Side-chain swaps in a minibinder directed at RecX

The target was the regulatory protein RecX from Saprospiraceae, possibly a single domain of it: MAKIYSTRDIFLEKMKKYCSYQERSHADVNKKLYELQLDAELRDEITFELIQQNFLNEERFARAIVRGKFRMNDWGKIKIKQQLKQHHIVDSLIHMAMTEIDEEEYLQKIKLLIQKKYDSLSNELPFKRFQKTILSLVQKGYEQPLVFQIAKNMNLEKNK

The starting binder was a helical protein of 64 residues: AFEEFARALRAQGSPELIEAFERVERLRDRMRASPGASREEQRRMQRELNRAYPRFMALLAADQ

Predicted starting complex, target first:
């Protein structure tokens, strides 16, 4: 007995697999459905069903991004927020998702990254060594005043 | 490390970089010295500091 699937059912199952591979934003899903050349009504219908069946959840996506970028890529909050804005995540949800970062862990990571970068630059003259250390953290998305304050108060030369 | 960085910056930095650094340092010192400042004064100092850091960092990144 052969199974017959509607066009809707075929693409819905494809999109369920897409969302199951990793958390997706609404922007991710919209882009994928558009690339599949589905008309607007079918795209909306599939998106609605993905939400109803909990394959697509923007809060879950935002929280996963925050955890992953902080823990795996050592990104600071500024860069993580920029990533979420690129996915069109609204500000209220961004603020909620950022609570995934423990503040004490955040400060400890900044200290560890500053020390690690400073140690790696042992052949640089003092100005460039400190400069490059600060800029490295800022480029990873850590807040400028916080990075500078922490670095200023650290005894970076202790490890001999 | 910071003290060596600060000395080198003051001796070798461009006039714009030195000015931006000193502004950040003065604002930080003023905020530390004013623990009893009103909420309005604290907000004003924080806004000034928030405006001062991006200029300082841009000049620091451009300094060769």

The site lay mainly on target helices, where Phe127, Phe130, Ile134, Leu135 and Phe148 formed a hydrophobic surface among polar residues such as Lys128, Gln131, Gln144, Gln149 and Lys152. All structures and binding effects described here were predicted by computation, and none was measured. Each design was built on and compared with the incumbent, the best binder up to that point, and its swaps were carried forward only if it took that place.

The first design changed glutamate 25 to histidine. In the binder's second helix, Glu25 formed a salt bridge with the target's Lys152. With histidine in place, the binder was predicted to underperform the incumbent by a wide margin. No reliable bound structure emerged, but a mostly uncharged histidine would presumably be a poor partner for lysine.

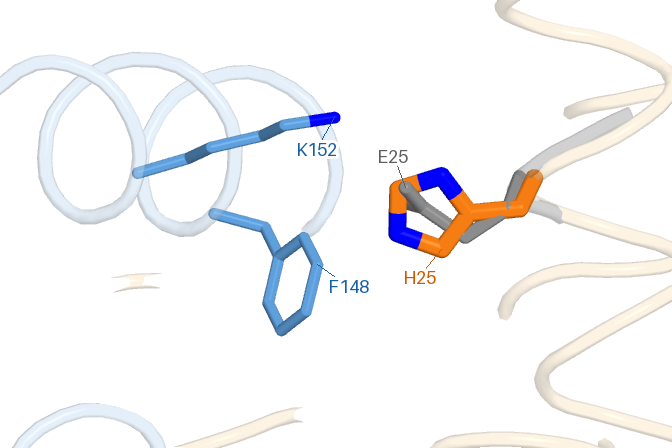
Glutamate 25 to histidine near Phe148 and Lys152, laid onto the earlier pose, with the old side chain gray, the new one orange and target residues blue. Each close-up shows one of several predicted models, with close polar atoms joined by dashes; only those that persist from model to model count as bonds in the text.

The next design changed glutamate 25 to methionine and proline 54 to alanine, a third-helix residue that only grazed the target's Gln144. Predicted affinity fell, and the binding mode was uncertain. Removal of the charge opposite Lys152 was a plausible cause, although neither swap was tested alone.

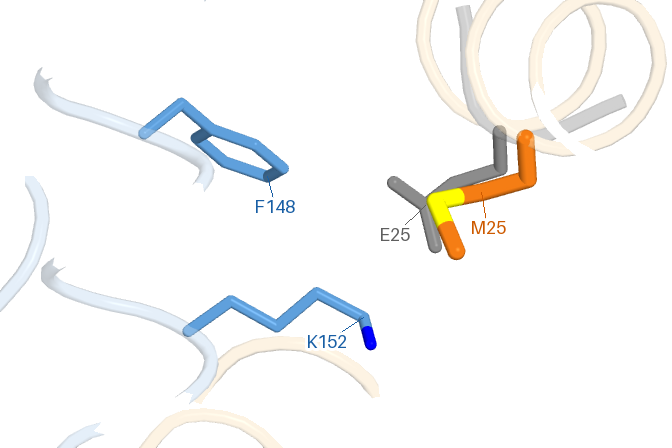
Glutamate 25 to methionine, with the target's Phe148 and Lys152.

Alanine 1 to histidine was paired with leucine 9 to isoleucine. The terminal Ala1 nestled against the target's Tyr118, Phe130 and Leu156, while Leu9, in the first helix, lay on Phe127. These changes sharply decreased predicted affinity and left no dependable model of the complex. Histidine may have crowded the terminus, or the β-branched isoleucine may have suited the helix less well.

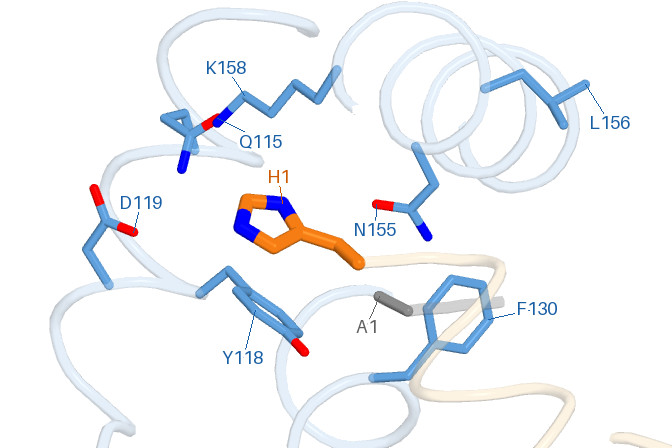
Alanine 1 to histidine, with target residues including Tyr118, Phe130 and Leu156.

Leucine 9 to tyrosine, on its own, altered the same contact with the target's Phe127. The variant behaved as a compromised binder in the prediction. Its placement was unresolved, but a long, rigid phenol may not have fitted the space that leucine occupied.

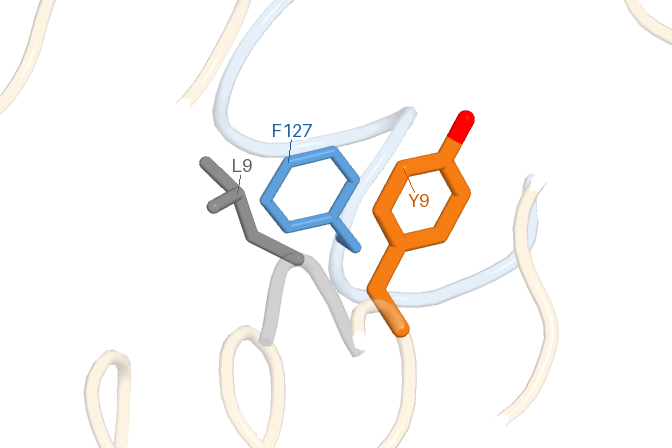
Leucine 9 to tyrosine, with the target's Phe127.

Another design changed phenylalanine 21 to tyrosine and glutamate 25 to aspartate, second-helix residues that met the target's Phe148 and Lys152 respectively. It was predicted to underperform the incumbent badly, with no trustworthy pose. A hydroxyl in a hydrophobic contact and a shorter reach toward the lysine could each have contributed.

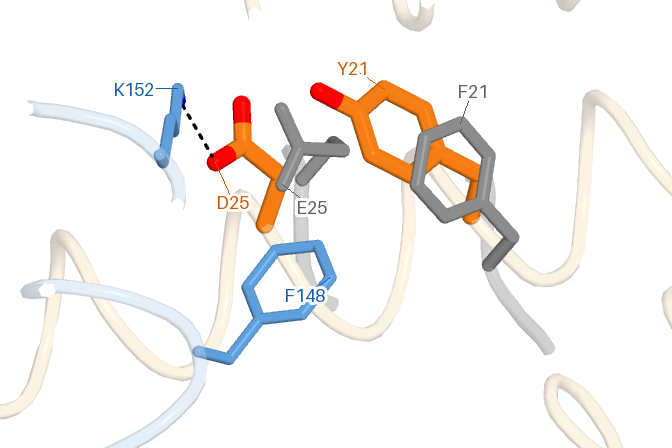
Phenylalanine 21 to tyrosine and glutamate 25 to aspartate, with the target's Phe148 and Lys152.

Arginine 28 to glutamine was combined with methionine 31 to leucine, both in the second helix. Arg28 held a positive charge near the target's Lys152, whereas Met31 made no lasting contact. Predicted affinity rose, and this design became the incumbent. Gln28 settled against the target's Gln149, and Leu31 remained off the interface. Relief of charge repulsion was the likeliest explanation, though the leucine may have helped the fold.

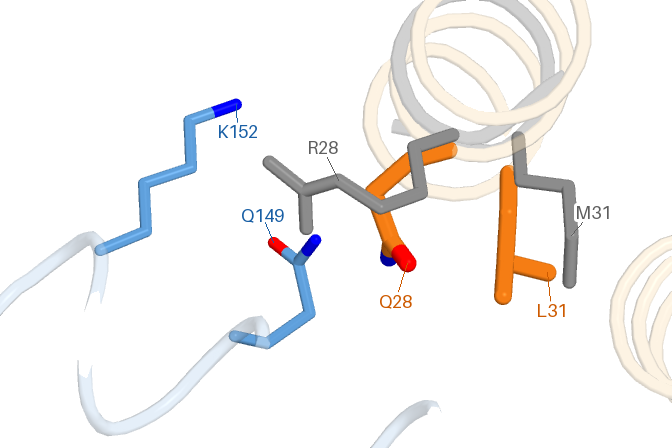
Arginine 28 to glutamine and methionine 31 to leucine, with the target's Gln149 and Lys152.

The following design changed phenylalanine 2 to tyrosine and leucine 60 to glutamine. Phe2 lay against the target's Phe130, Phe148 and Lys152. Leu60, in the third helix, touched Phe127 and Gln131 and made a backbone hydrogen bond to the latter. The pair greatly decreased predicted affinity, and no clear binding mode remained. Both swaps brought polar groups to aromatic surfaces, where shedding water was probably costly.

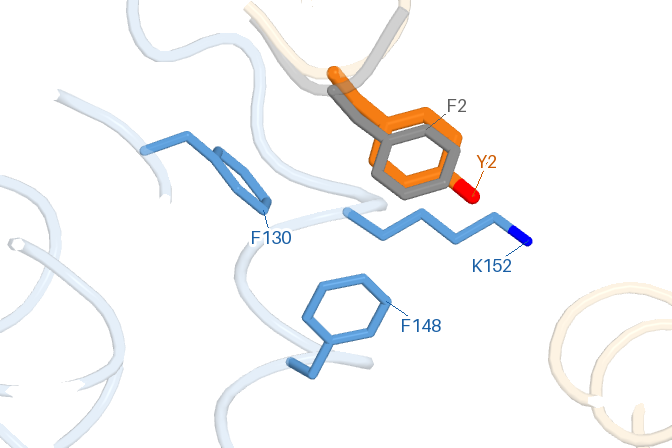
Phenylalanine 2 to tyrosine, with the target's Phe130, Phe148 and Lys152.

Phenylalanine 2 to methionine was then tried with alanine 8 to glutamine, whose methyl group had rested on the target's Phe127. The variant was modelled as a severely compromised binder and could not be placed reliably. Flexible methionine may have replaced the ring between Phe130 and Phe148 poorly, although the glutamine's part was unknown.

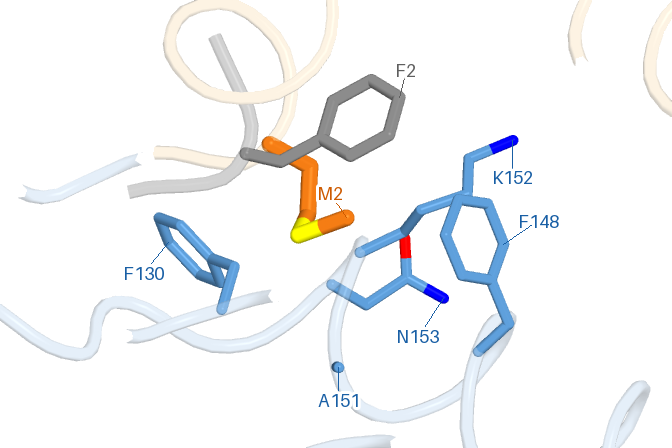
Phenylalanine 2 to methionine, with target residues including Phe130, Phe148 and Lys152.

Methionine 57 to phenylalanine was a single swap in the third helix, where Met57 touched the target's Ile134, Gln144 and Phe148. With phenylalanine in place, the binder was predicted to outperform the incumbent by a wide margin, and it took over. The ring kept those contacts and also reached Leu135 and Val138, while the binder's Leu60 came against Ile134. A broad, rigid side chain apparently filled this hydrophobic hollow more completely.

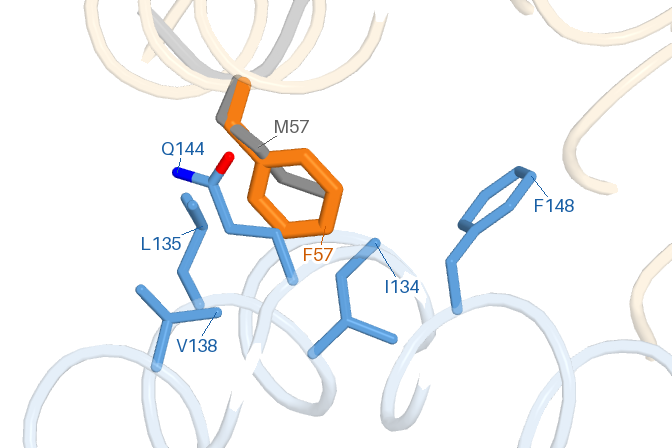
Methionine 57 to phenylalanine, with the target's Ile134, Leu135, Val138, Gln144 and Phe148.

Aspartate 63 to serine altered the end of that helix, which brushed the target's Phe127, Lys128 and Gln131. Predicted affinity stayed about level, so the incumbent stood. Ser63 hydrogen-bonded to Lys128 through its backbone, an interaction that needs no particular side chain, which may explain the tolerance.

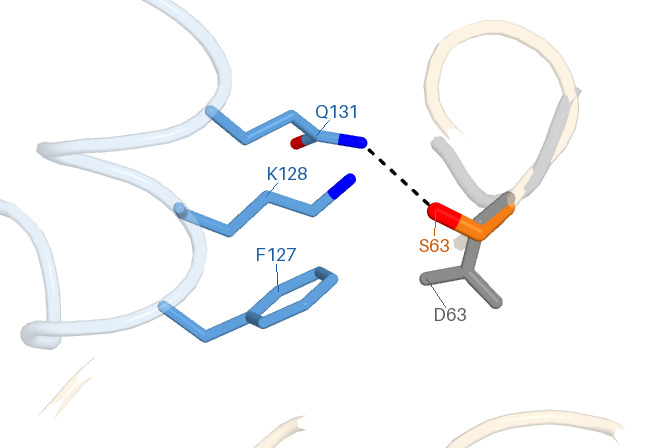
Aspartate 63 to serine, with the target's Phe127, Lys128 and Gln131.

Glutamate 25 to aspartate returned alongside asparagine 50 to valine. Glu25 still paired with the target's Lys152, and Asn50 lay on Pro145. The changes decreased predicted affinity. Asp25 kept the salt bridge, but Val50 scarcely reached Pro145, and the binder's Gln28 lost its contact with Gln149. Retaining the charge was thus not enough in this design, perhaps because the surrounding packing loosened.

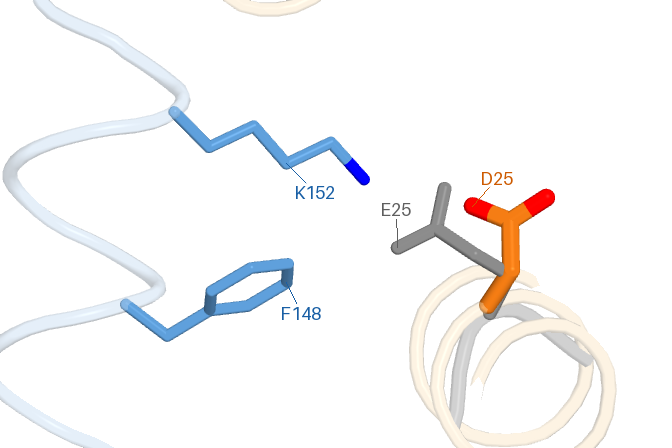
Glutamate 25 to aspartate, with the target's Phe148 and Lys152.

Leucine 9 to tyrosine was next combined with phenylalanine 57 to tyrosine, altering the contact with the target's Phe127 and the hollow around Ile134 and Val138. The variant behaved as a much weaker binder in the prediction, without a credible pose. Tyr9 had already been unfavorable alone, and burying a hydroxyl at position 57 may have added to the cost.

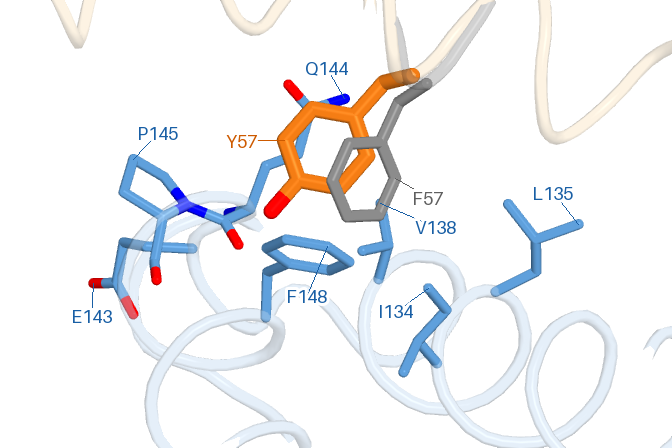
Phenylalanine 57 to tyrosine, laid onto the earlier pose, with target residues including Ile134, Val138 and Phe148.

A further design changed alanine 8 to glutamate and glutamine 64 to leucine. Ala8 rested on the target's Phe127, and the terminal Gln64 only skimmed Lys128 and Gln131. The binder was predicted to outperform the incumbent and replaced it. Glu8 still touched Phe127, although the binder's Leu60 no longer did, and Leu64 lay across Lys128, Gln131, Lys132 and Leu135. Leucine probably extended the hydrophobic contact onto Leu135 and the lysines' aliphatic stems, but its share of the gain was not isolated.

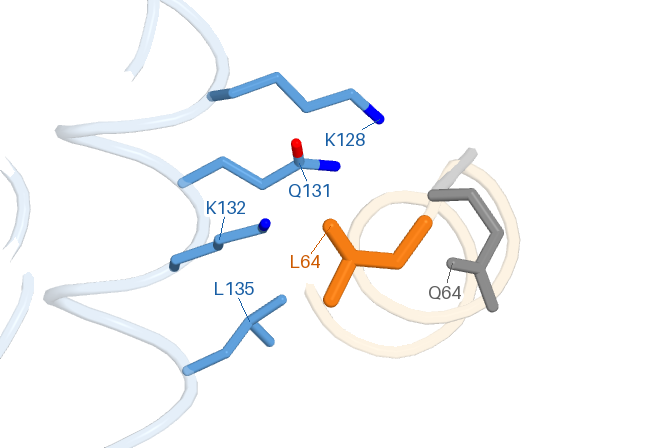
Glutamine 64 to leucine, with the target's Lys128, Gln131, Lys132 and Leu135.

Proline 54 to alanine was then paired with aspartate 63 to serine. Pro54 grazed the target's Gln144, while Asp63 now made a salt bridge and backbone hydrogen bond with Lys128 and a hydrogen bond with Gln131. Predicted affinity stayed roughly level, and neither swap was kept. Ser63 retained only the bond to Gln131, Ala54 gained a backbone bond to Gln144, and the binder's Arg32 replaced Gln28 in bonding to Gln149. These peripheral polar contacts seemed largely interchangeable.

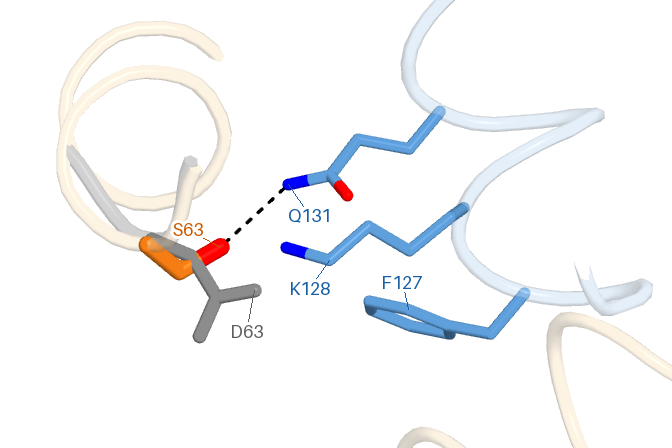
Aspartate 63 to serine, with the target's Phe127, Lys128 and Gln131 alongside.

Glycine 13 to glutamine and serine 34 to asparagine affected binder loops, at positions with no persistent target contact. Together they greatly decreased predicted affinity. Neither new residue engaged the target, yet the Glu25 salt bridge disappeared, as did the contacts of Gln28 and Tyr53 with the target's Gln149. Direct contacts could not explain this. Glycine permits backbone angles that other residues resist, so an altered turn may have shifted the helices.

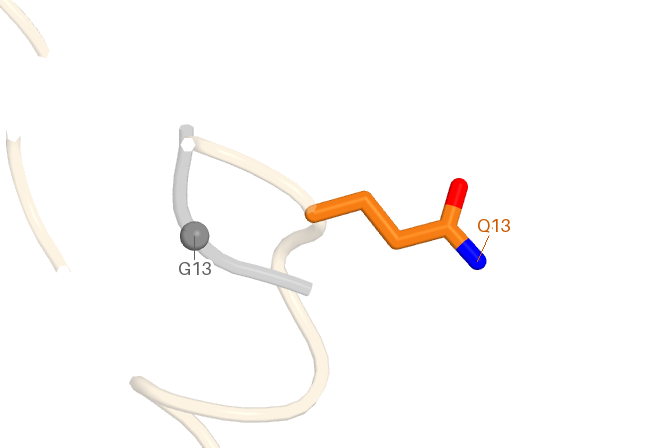
Glycine 13 to glutamine, with the old binder laid onto the new pose and no target residue near enough to be drawn.

Glutamine 28 to leucine accompanied alanine 61 to methionine. Gln28 hydrogen-bonded to the target's Gln149, and Ala61 sat against Leu135. The variant was modelled as a heavily compromised binder. Leu28 could not form the hydrogen bond and made only glancing contact. Met61 still touched Leu135, but the binder's Phe57 lost Val138 and Tyr53 lost Gln144, suggesting that the added bulk levered the third helix away.

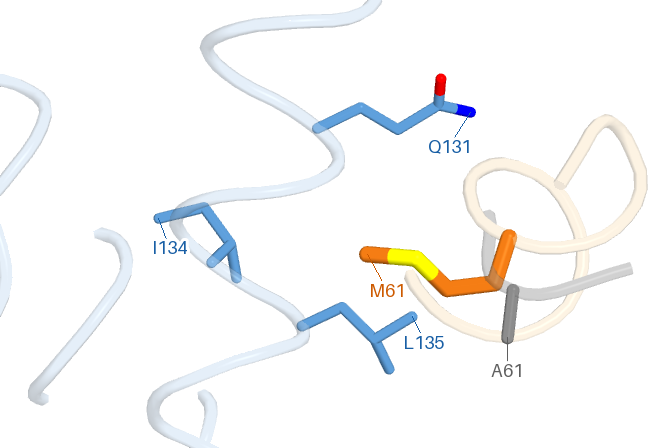
Alanine 61 to methionine, with the target's Gln131, Ile134 and Leu135.

Phenylalanine 56 to arginine was joined by phenylalanine 57 to leucine. Both rings met the target's Phe148, and Phe57 also touched Ile134, Val138 and Gln144. The binder was predicted to fall far short of the incumbent. Arg56 stayed against Phe148 and hydrogen-bonded to Gln144, but Leu57 reached neither Ile134 nor Phe148, and the binder's Phe2 and Phe5 also withdrew from Phe148. The new bond apparently could not repay the disruption of this aromatic cluster.

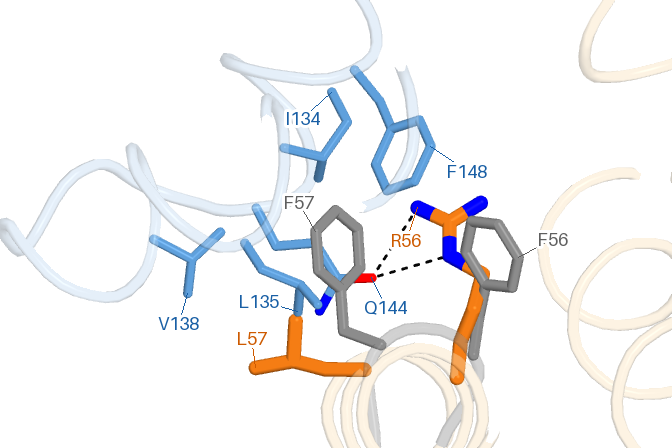
Phenylalanine 56 to arginine and phenylalanine 57 to leucine, with the target's Ile134, Leu135, Val138, Gln144 and Phe148.

Alanine 1 to phenylalanine was combined with tyrosine 53 to isoleucine. Besides touching the target's Tyr118, Phe130 and Leu156, Ala1 now made a backbone hydrogen bond to Glu157. Tyr53 covered Gln144, Pro145 and Phe148 and hydrogen-bonded to Gln149. Predicted affinity fell steeply. Phe1 reached Ala151 but lost the backbone bond, and the neighboring Phe2 left Phe130, while Ile53 gave up Phe148 and Gln149. Crowding at the terminus and underfilling at position 53 were both plausible causes.

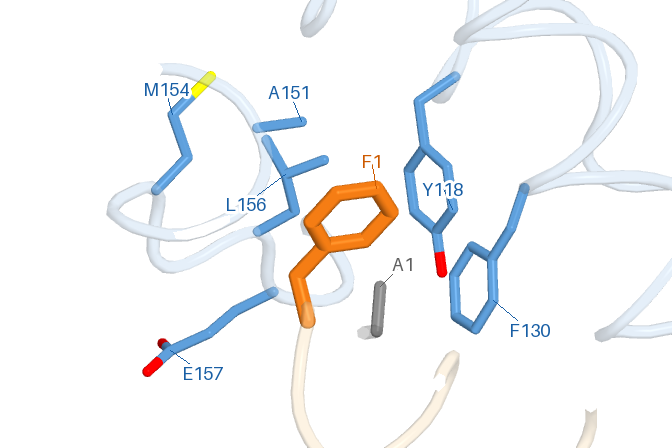
Alanine 1 to phenylalanine, with target residues including Tyr118, Phe130, Ala151 and Leu156.

The best design overall therefore carried Glu8, Gln28, Leu31, Phe57 and Leu64. It had a confidently modelled interface and was predicted to bind far better than the starting binder.

Its sequence was: AFEEFARELRAQGSPELIEAFERVERLQDRLRASPGASREEQRRMQRELNRAYPRFFALLAADL

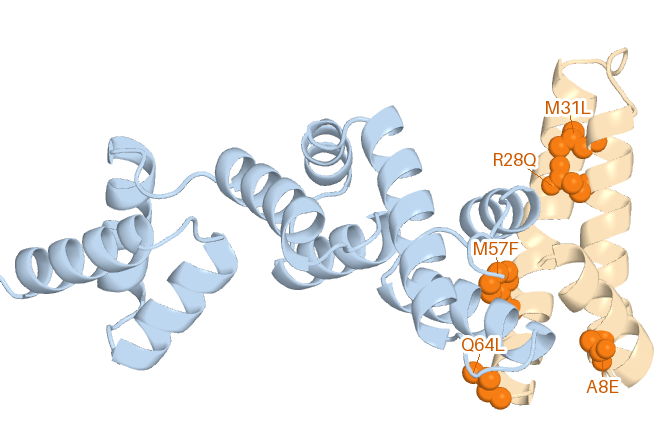
The final complex, with the target pale blue, the binder pale orange and the side chains that differ from the start shown as orange spheres.

The predictions favored a binder that surrounded the target's Phe127, Phe130 and Phe148 with hydrophobic side chains: phenylalanines at positions 2, 5, 21 and 56, leucine at 9 and tyrosine at 53. The clearest preference was for phenylalanine over methionine at 57, in the hollow by Ile134 and Val138, with leucines at 60 and 64 continuing the contact along the target helix. Around this core, the predictions favored glutamate at 25 opposite Lys152 and a neutral hydrogen-bonding residue at 28 beside Gln149, while positions 54 and 63 tolerated small substitutes.

The predictions disfavored tyrosine at 9 and histidine at 25. On the weaker evidence of paired swaps, they also argued against adding polar groups to the hydrophobic core, enlarging the alanines at 1 and 61, and altering the loops at Gly13 and Ser34.